The starting design is a nanobody, modelled against a bacterial diguanylate cyclase.

Target: MVARFGGEEFIILSVDNLKENSIAFAERIRKSIENLHIIQNYKITISIGVTLYKKDKNMNELVKEADIALYKAKQNGRNQVLMNE

Starting nanobody: QVQLVESGGGLVQAGGSLRLSCAASRRISSSFTVAWFRQAPGKEREFVAKIEVGGDSTTYGDSVKGRFTISRDNAEYLVYLQMDSLKPEDTAVYYCAAARGYGKLTNPELYKYWGQGTQVTVSS

Predicted complex (target, then binder):
């Protein structure tokens, strides 16, 4: 039996409003997946789009910002974390 | 928001060395990756080296590994590219670029901030 992974798409919204903390957290997740070995797939990676929580934006707007960064990360080589500023 | 200015380019003989500097208009925080790209006439921009500022993790393109070293200063406004054992094939305009992100980051499309470039010419 052959198993297949679908697209690995993740969005992170951080409430601490520090760019450095959000990037570091996302990178820890990405590295954990990169180091995972699965017998049927020799290498599994994810890409992560990141934006900070902003009081003057609703959730839909914040998800859009993170999704723009995620799309760039996926289209330009995958296996990377990117923040949309 | 972030302006980058390259310096240190010039003419050098094969086998020689140069150090490029990339000066940022503000402190380069730990959320950044800074990279050098180069472009020879008629060619696409080629990844040269990058540094993930938060952990000083470095990655090099295959054609420059072992000859080039990327680093940054303690004051967090400068990134350097030390280029040793230069070859005529290293002749190009060298660009400094920055993005908030970590990981592979070898495609120029991922970088938001770019310098105007500095010419490096390596003669035989």
């Amino acid at each position: 039996m052959v198993a297949r992974f679908g697209g690995e798409e993740f969005i992170i919204l951080s409430v601490d409003n520090l760019k450095e903390n959000s990037i570091a957290f996302a990178e820890r997740i990405r590295k954990s997946i990169e180091n995972l070995h699965i017998i049927q797939n020799y290498k599994i990676t994810i890409s992560i789009g990141v934006t900070l929580y902003k009081k003057d934006k609703n959730m839909n707007e914040l998800v859009k910002e993170a999704d723009i960064a995620l799309y760039k990360a996926k289209q330009n080589g995958r296996n990377q974390v990117l923040m949309n500023e | 928001q972030v302006q980058l200015v390259e310096s240190g380019g010039g003419l050098v003989q094969a086998g020689g060395s140069l150090r490029l500097s990339c000066a940022a208009s503000r402190r380069i925080s730990s959320s950044f990756t800074v990279a050098w790209f180069r472009q020879a006439p008629g060619k696409e921009r080629e990844f040269v080296a990058k540094i993930e500022v938060g952990g000083d993790s470095t990655t090099y393109g295959d054609s420059v590994k072992g000859r080039f070293t990327i680093s940054r200063d303690n004051a967090e406004y400068l990134v350097y590219l030390q280029m040793d054992s230069l070859k005529p094939e290293d002749t190009a305009v060298y660009y400094c670029a920055a993005a908030r992100g970590y990981g592979k980051l070898t495609n120029p499309e991922l970088y938001k901030y770019w310098g105007q470039g500095t010419q490096v010419t390596v003669s035989s």

Numbering runs sequentially along each chain, not by an antibody scheme. The binder's CDR3 lies along the target's Gln80–Met83 strand, forming backbone hydrogen bonds with the target's Asn79, Val81 and Met83. Beside this, CDR1 meets the target's helical Glu20 and Ile23. Every structure and every effect on binding here comes from a computer model, not from measurement. Each mutant is built on and compared with the incumbent, the best design so far.

Problem: Leu110, in the binder's CDR3, rests against the target's Lys72 and Asn76. Would Leu110Tyr be a gain or a loss for predicted binding?

Solution: A large loss, and the model cannot place the binder reliably. The aromatic ring may be too bulky for this spot.

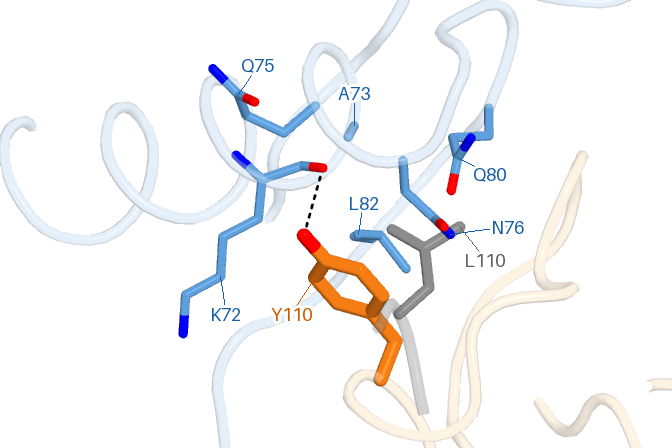
Leu110Tyr near the target's Lys72, Asn76 and Leu82, with the old side chain gray, the new one orange and target residues blue. Each close-up shows one of several predicted models, with close polar atoms joined by dashes; the text follows the consensus of the predictions, so the two can differ.

Problem: In CDR3, Ala99 grazes the target's Leu82, and Gly103 its Glu27, Arg30, Asn79 and Gln80. Tyr102 lies on the target's Ile23 and Glu27 and bonds to its Val81 backbone. What's the predicted binding verdict on Ala99Gly/Tyr102Arg/Gly103Pro?

Solution: Very unfavorable, with no dependable binding geometry. Proline could distort the backbone where it pairs with the target, though no edit is tested separately.

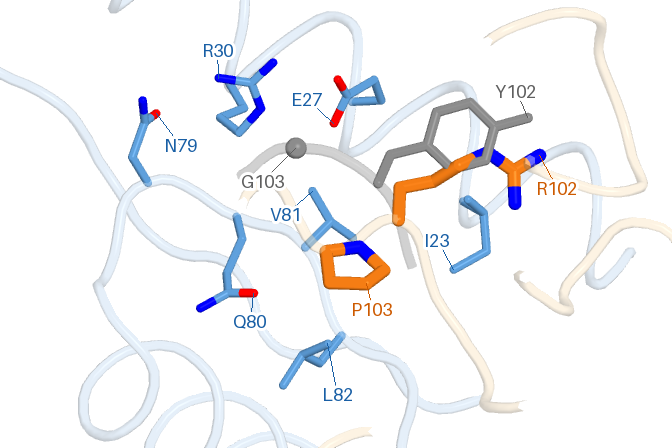
Tyr102Arg and Gly103Pro beside the target's Ile23, Glu27, Arg30 and Val81.

Problem: Return to Leu110, against the target's Lys72 and Asn76. Do you think Leu110Phe pushes the modelled affinity up or down?

Solution: Far down, and the placement is again uncertain. Phenylalanine lacks tyrosine's hydroxyl, so the ring itself is the likely trouble.

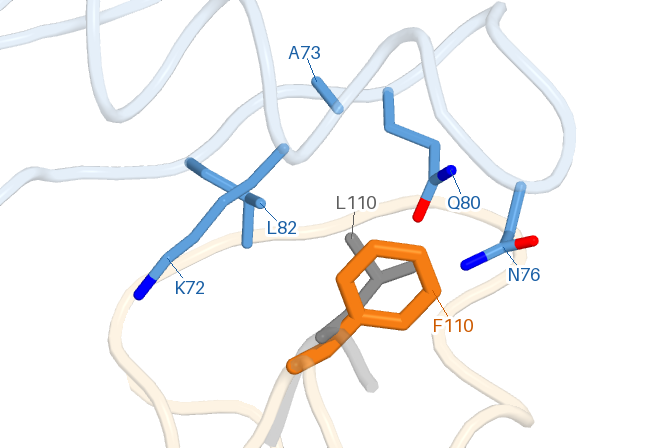
Leu110Phe among the target's Lys72, Asn76 and Leu82.

Problem: With that same leucine as the starting point, is the Leu110Val mutant predicted to be a weaker or stronger partner?

Solution: Stronger, it appears, and it becomes the incumbent. Val110 leaves the target's Lys72, keeps its Asn76 and gains its Leu82. The binder's Leu105 now nestles against the target's Gln80 and Leu82, although the binder's Asn107 loses its hydrogen bond to the target's Asn76. A smaller hydrophobic side chain probably lets the loop settle closer.

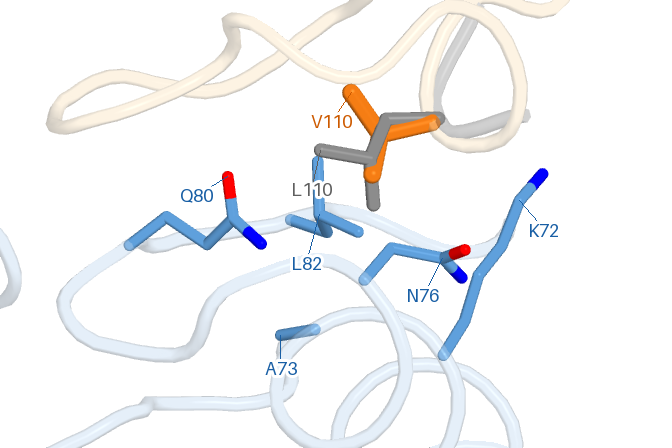
Leu110Val with the target's Lys72, Asn76, Gln80 and Leu82.

Problem: CDR3's Arg100 forms a salt bridge with the target's Glu85, bonds to its Met83 backbone and touches its like-charged Lys19. What happens to predicted binding if we go with Arg100His?

Solution: It gets weaker. His100 keeps the backbone bond but trades the salt bridge for a hydrogen bond. Farther along, the binder's Lys104 and Leu105 lose contacts with the target's Gly77, Gln80 and Leu82, so the cost may lie in how the whole loop sits.

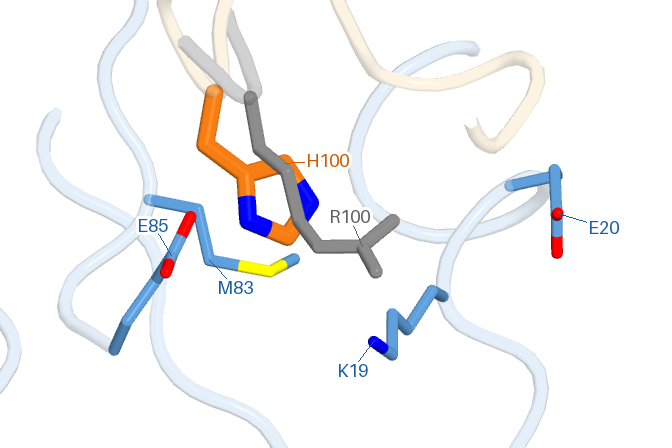
Arg100His near the target's Lys19, Met83 and Glu85.

Problem: CDR1's Ser31 touches the target's Glu20 and Ile23, Tyr102 its Ile23, Glu27 and Val81, and Val110 its Asn76 and Leu82. Is Ser31Gly/Tyr102Phe/Val110Phe a predicted gain or loss?

Solution: A heavy loss, with no trustworthy model of the complex. Phe110 has already fared badly alone, making it the natural suspect.

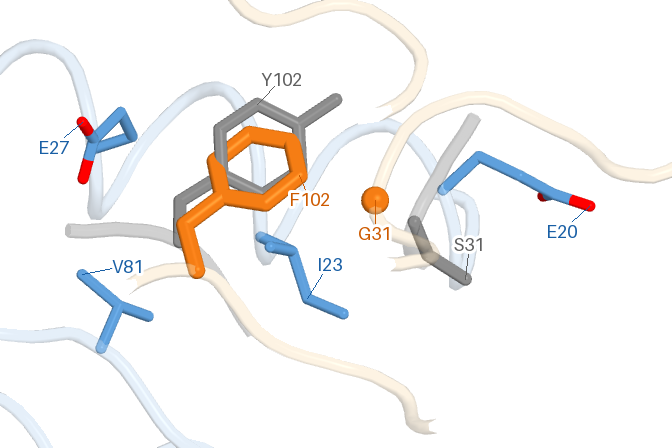
Tyr102Phe and Ser31Gly by the target's Glu20, Ile23, Glu27 and Val81.

Problem: CDR1's Ser29 hydrogen-bonds to the target's Glu20, Ser31 touches its Glu20 and Ile23, and CDR3's Asn107 touches its Asn76. What verdict do you expect on Ser29Asp/Ser31Phe/Asn107Asp?

Solution: Unfavorable: weaker predicted binding. Asp29 replaces the hydrogen bond with a negative charge beside the target's Glu20, a plausible penalty. Phe31 additionally reaches the target's Ala24 and Asp107 stays on its Asn76, but the binder's Tyr102 slips off the target's Ile23, and the binder's Lys104 off the target's Gln80.

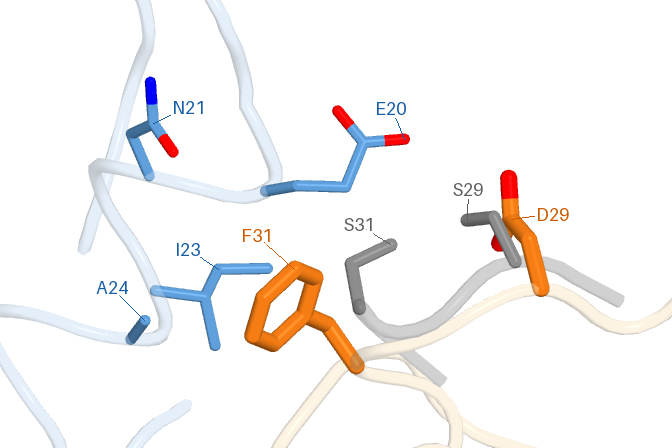
Ser31Phe and Ser29Asp next to the target's Glu20, Ile23 and Ala24.

Problem: Arg100 meets the target's Lys19, Met83 and Glu85, Tyr102 its Ile23, Glu27 and Val81, and Asn107 its Asn76. In your opinion, does Arg100Ser/Tyr102Leu/Asn107Gln move computed affinity up or down?

Solution: Neither direction, it seems, so the incumbent stays. Ser100 hydrogen-bonds to the target's Lys19 and Glu85, Leu102 and Gln107 keep their predecessors' contacts, and the backbone pairing survives. CDR1 shifts from the target's Glu20 and Ile23 toward its Lys19, while the binder's Arg27 gains a salt bridge to the target's Glu85. Gains and losses may cancel, and neither Arg100 nor Tyr102 looks indispensable.

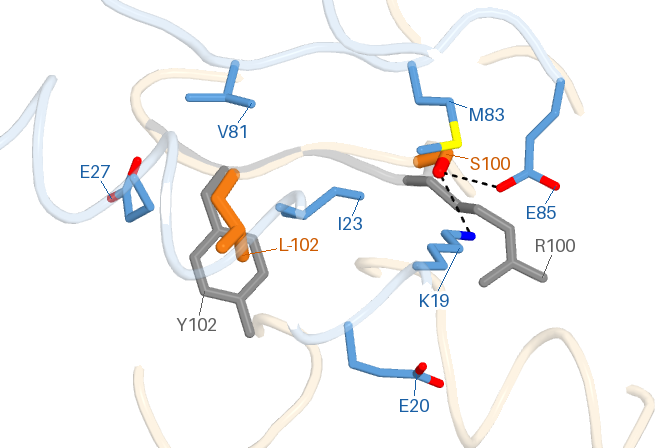
Arg100Ser and Tyr102Leu with the target's Lys19, Ile23, Glu27 and Glu85.

Problem: Ser31 touches the target's Glu20 and Ile23, and CDR3's Gly101 brushes its Val81 and Leu82. Lys104 lies against the target's Gly77 and Gln80 and bonds to its Asn79 backbone. Should Ser31Phe/Gly101Gln/Lys104Glu make a weaker or stronger partner?

Solution: Much weaker, by prediction, and the binder finds no clear seat. Phe31 was accommodated in an earlier complex, so suspicion leans toward crowding at 101 or the charge reversal at 104.

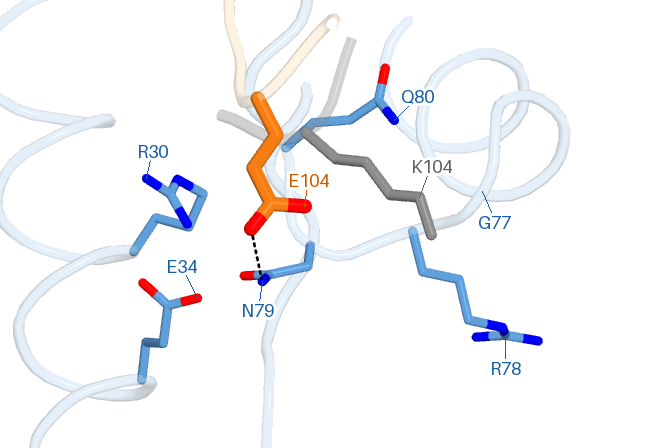
Lys104Glu near the target's Arg30, Gly77, Asn79 and Gln80.

Problem: Ser29 hydrogen-bonds to the target's Glu20, while the backbones of Tyr102 and Leu105 bond to its Val81 and Gln80, respectively. What happens to modelled binding with Ser29Asn/Tyr102Pro/Leu105Pro?

Solution: It gets far weaker, and the arrangement becomes uncertain. Proline has no backbone NH to donate and restricts the chain's shape, which probably disrupts pairing with the target strand.

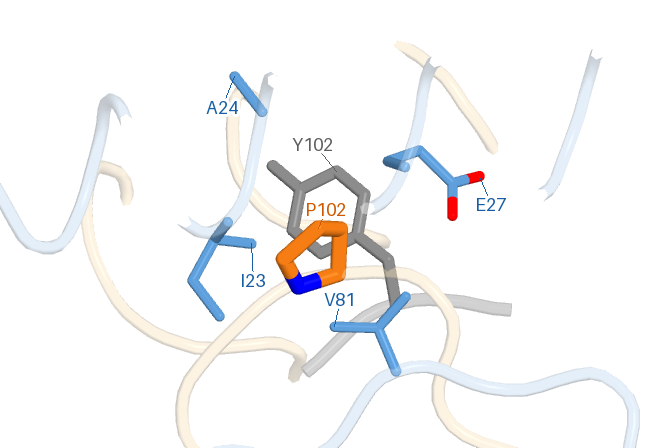
Tyr102Pro, laid onto the earlier design's pose, by the target's Ile23, Glu27 and Val81.

Problem: CDR3's Glu109 touches the target's Asn76. Would Glu109Gln be a gain or a loss in predicted binding?

Solution: Neither one, and it is not kept. Gln109 makes the same contact, suggesting that charge matters little against this neutral partner.

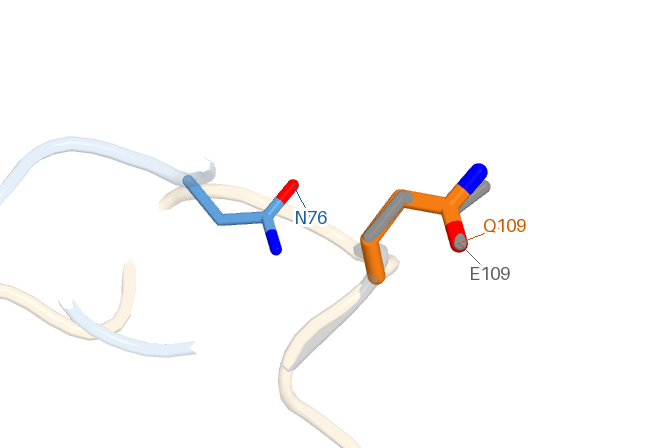
Glu109Gln beside the target's Asn76.

Problem: Ser29 bonds to the target's Glu20, Gly101 skims its Val81 and Leu82, and Tyr102 covers its Ile23 and Glu27. What's the computed verdict on Ser29Tyr/Gly101Ser/Tyr102Arg?

Solution: Strongly unfavorable, without a reliable placement. Both mutants that replace Gly101 fare badly, but so do both carrying Arg102, and the causes cannot be separated.

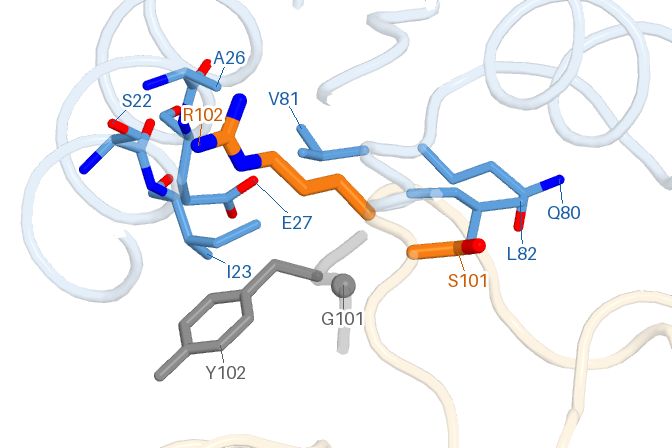
Tyr102Arg and Gly101Ser, superimposed on the earlier design's pose, near the target's Ile23, Glu27 and Val81.

Problem: Arg100 still bridges to the target's Glu85 near its Lys19, Tyr102 lies on its Ile23 and Glu27, and Asn107 touches its Asn76. Which way would you say Arg100His/Tyr102Lys/Asn107Met pushes predicted affinity?

Solution: Up, and this is the new incumbent. His100 and Lys102 keep the backbone bonds to the target's Met83 and Val81, and Met107 stays on its Asn76. The binder's Ser31 gains contact with the target's Lys19, and the binder's Lys112 with the target's Glu85. Lysine can lay its hydrocarbon stem on the target's Ile23 and may complement its Glu27, though no salt bridge appears. Since His100 alone was a loss, the benefit seems to need one or both companion edits.

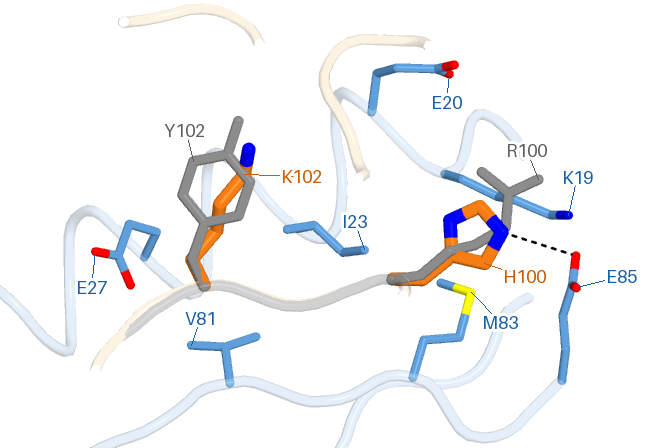
Arg100His and Tyr102Lys with the target's Lys19, Ile23, Glu27, Met83 and Glu85.

Problem: Lys104 meets the target's Gly77, Asn79 and Gln80, Leu105 its Gln80 and Leu82, and Val110 its Asn76 and Leu82. Is Lys104His/Leu105His/Val110Tyr expected to be a weaker or stronger partner?

Solution: Far weaker, it appears, with no settled geometry. Tyr110 alone was damaging earlier, so we learn little about the histidines.

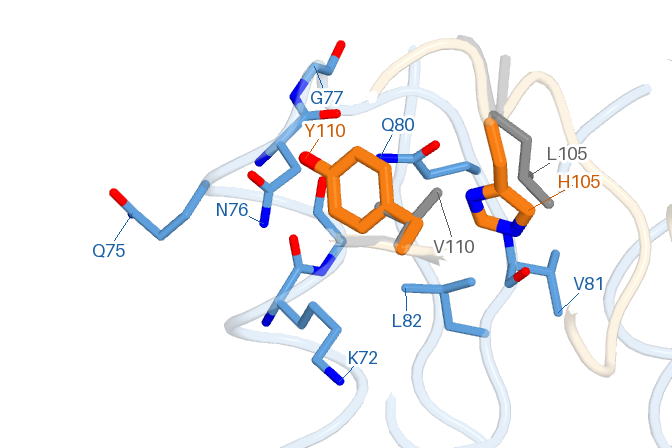
Val110Tyr and Leu105His, laid onto the earlier design's pose, near the target's Lys72, Asn76, Gln80 and Leu82.

Problem: CDR1's Phe32 makes no lasting contact with the target. What happens to predicted binding if we choose Phe32Leu?

Solution: Nothing really, and the incumbent remains. Leu32 also stays clear of the target, which probably explains the indifference, although the binder's Ser29 lies less snugly against the target's Glu20.

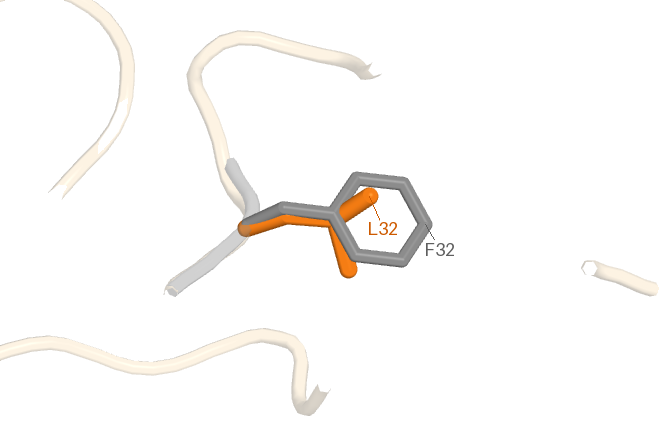
Phe32Leu, with no target residue close enough to be drawn.

Problem: His100 bonds to the target's Met83 backbone and, like CDR3's Lys112, touches its Glu85. Val110 rests on the target's Asn76 and Leu82. Would His100Ile/Val110Glu/Lys112Arg be a modelled gain or loss?

Solution: A large loss, leaving the binder's position in doubt. A charge against the target's hydrophobic Leu82 could be costly, though the other edits may contribute.

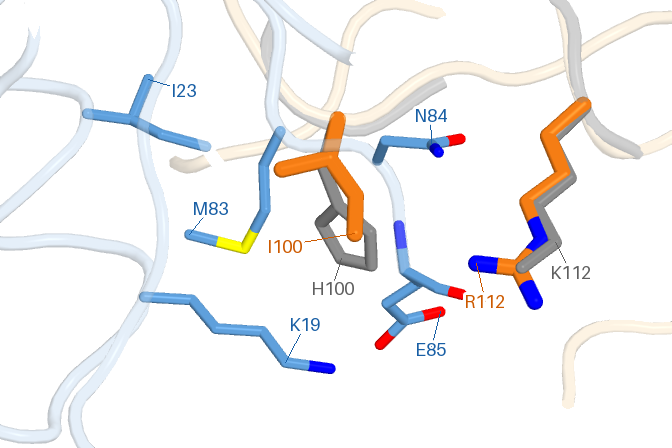
His100Ile and Lys112Arg, superimposed on the earlier design's pose, by the target's Lys19, Met83 and Glu85.

Problem: In the incumbent, neither CDR1's Ile28 nor CDR3's Ala99 touches the target consistently, while Glu109 rests on its Asn76. What's the predicted verdict on Ile28Leu/Ala99Val/Glu109Gln?

Solution: Favorable: stronger binding, and all three edits carry forward. Leu28 remains away from the target, Val99 just reaches its Leu82, and Gln109 only brushes its Lys72 and Asn76. These faint contacts do not explain the gain. Gln109 alone was neutral in an earlier design, so better internal support of the loops is one possibility.

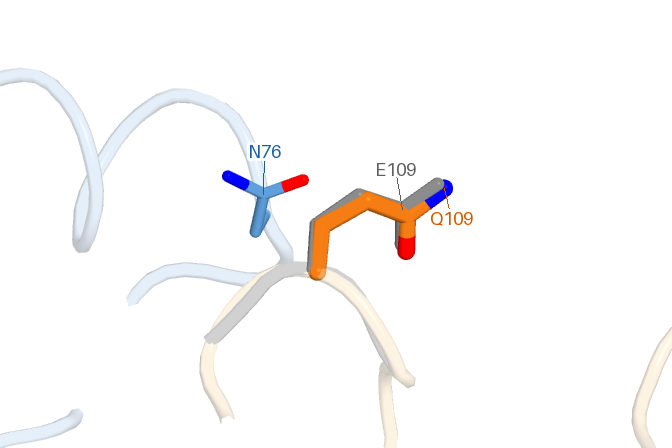
Glu109Gln next to the target's Asn76.

Problem: His100 now lies against the target's Lys19, Met83 and Glu85, Lys102 against its Ile23 and Glu27, and Val110 against its Asn76 and Leu82. Does restoring the starting residues with His100Arg/Lys102Tyr/Val110Leu send computed affinity up or down?

Solution: Far down. Arg100 forms salt bridges with the target's Glu20 and Glu85 but sits near its Lys19. Tyr102 keeps the lysine's contacts, and Leu110 adds the target's Lys72 and Gln80. Meanwhile, the binder's Ser31 loses the target's Lys19, and the binder's Lys112 and Tyr113 no longer lie against the target's Glu85. The larger side chains may compromise the overall fit despite their extra contacts.

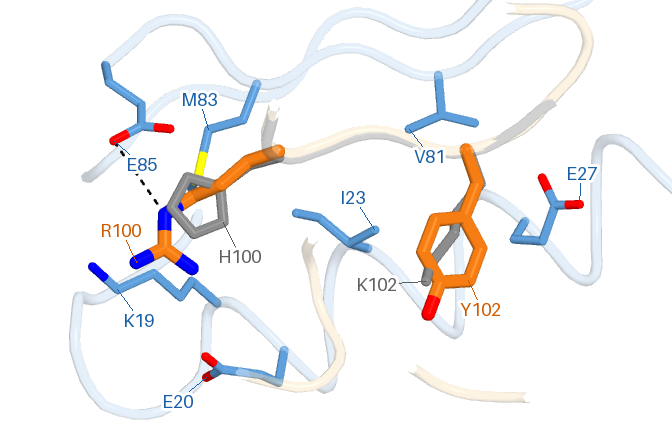
His100Arg and Lys102Tyr among the target's Lys19, Glu20, Ile23, Glu27 and Glu85.

Problem: Ser31 touches the target's Lys19, Glu20 and Ile23, Gly103 grazes its Glu27, Arg30, Asn79 and Gln80, and Val110 meets its Asn76 and Leu82. Is Ser31Thr/Gly103Ser/Val110Phe a weaker or stronger partner in the model?

Solution: Much weaker, with no convincing placement. The ring at 110 is again the likeliest cause, though losing Gly103 may also matter.

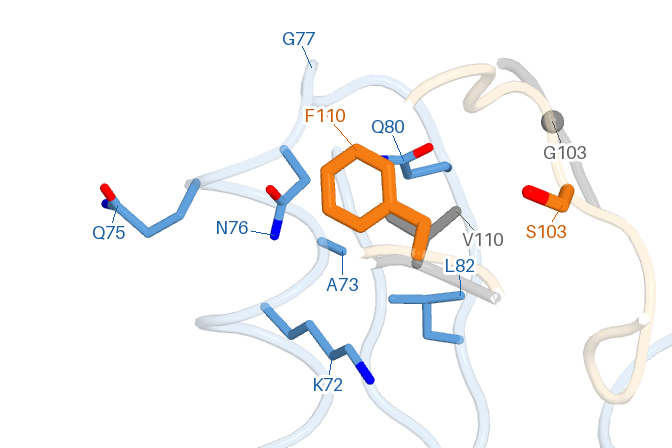
Val110Phe and Gly103Ser, laid onto the earlier design's pose, near the target's Lys72, Asn76, Asn79 and Leu82.

The best design overall is therefore Ile28Leu/Ala99Val/Arg100His/Tyr102Lys/Asn107Met/Glu109Gln/Leu110Val. Its interface is modelled with confidence, and it is predicted to bind far better than the start.

Final nanobody: QVQLVESGGGLVQAGGSLRLSCAASRRLSSSFTVAWFRQAPGKEREFVAKIEVGGDSTTYGDSVKGRFTISRDNAEYLVYLQMDSLKPEDTAVYYCAAVHGKGKLTMPQVYKYWGQGTQVTVSS

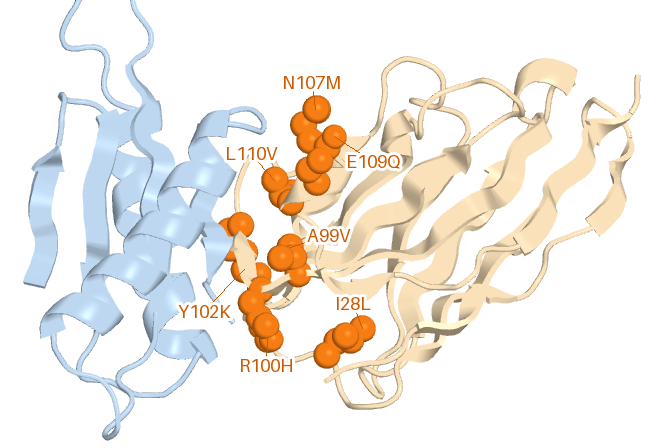
The final complex, with the target pale blue, the binder pale orange and side chains that differ from the start as orange spheres.

What does this target want? The predictions favor a CDR3 that follows its exposed strand, with binder positions 100, 102, 104 and 105 bonding through their backbones to the target's Met83, Val81, Asn79 and Gln80. They favor keeping the binder's Gly101, Gly103, Lys104 and Leu105 and avoiding proline in this stretch, although those positions were changed only in combination.

The clearest side-chain preference is at binder position 110, where small, hydrophobic valine suits the target's Asn76 and Leu82, and every mutant with an aromatic ring fares far worse. Binder position 102 accepts a side chain with enough hydrocarbon to cover the target's Ile23. Lysine there is favored together with His100, facing the target's Glu85, and Met107, on its Asn76, while Leu28, Val99 and Gln109 likewise help as a group. In CDR1, the predictions favor the small, polar Ser29 and Ser31, with no added negative charge beside the target's Glu20. Throughout, a well-seated loop appears to count for more than extra bulk or additional salt bridges.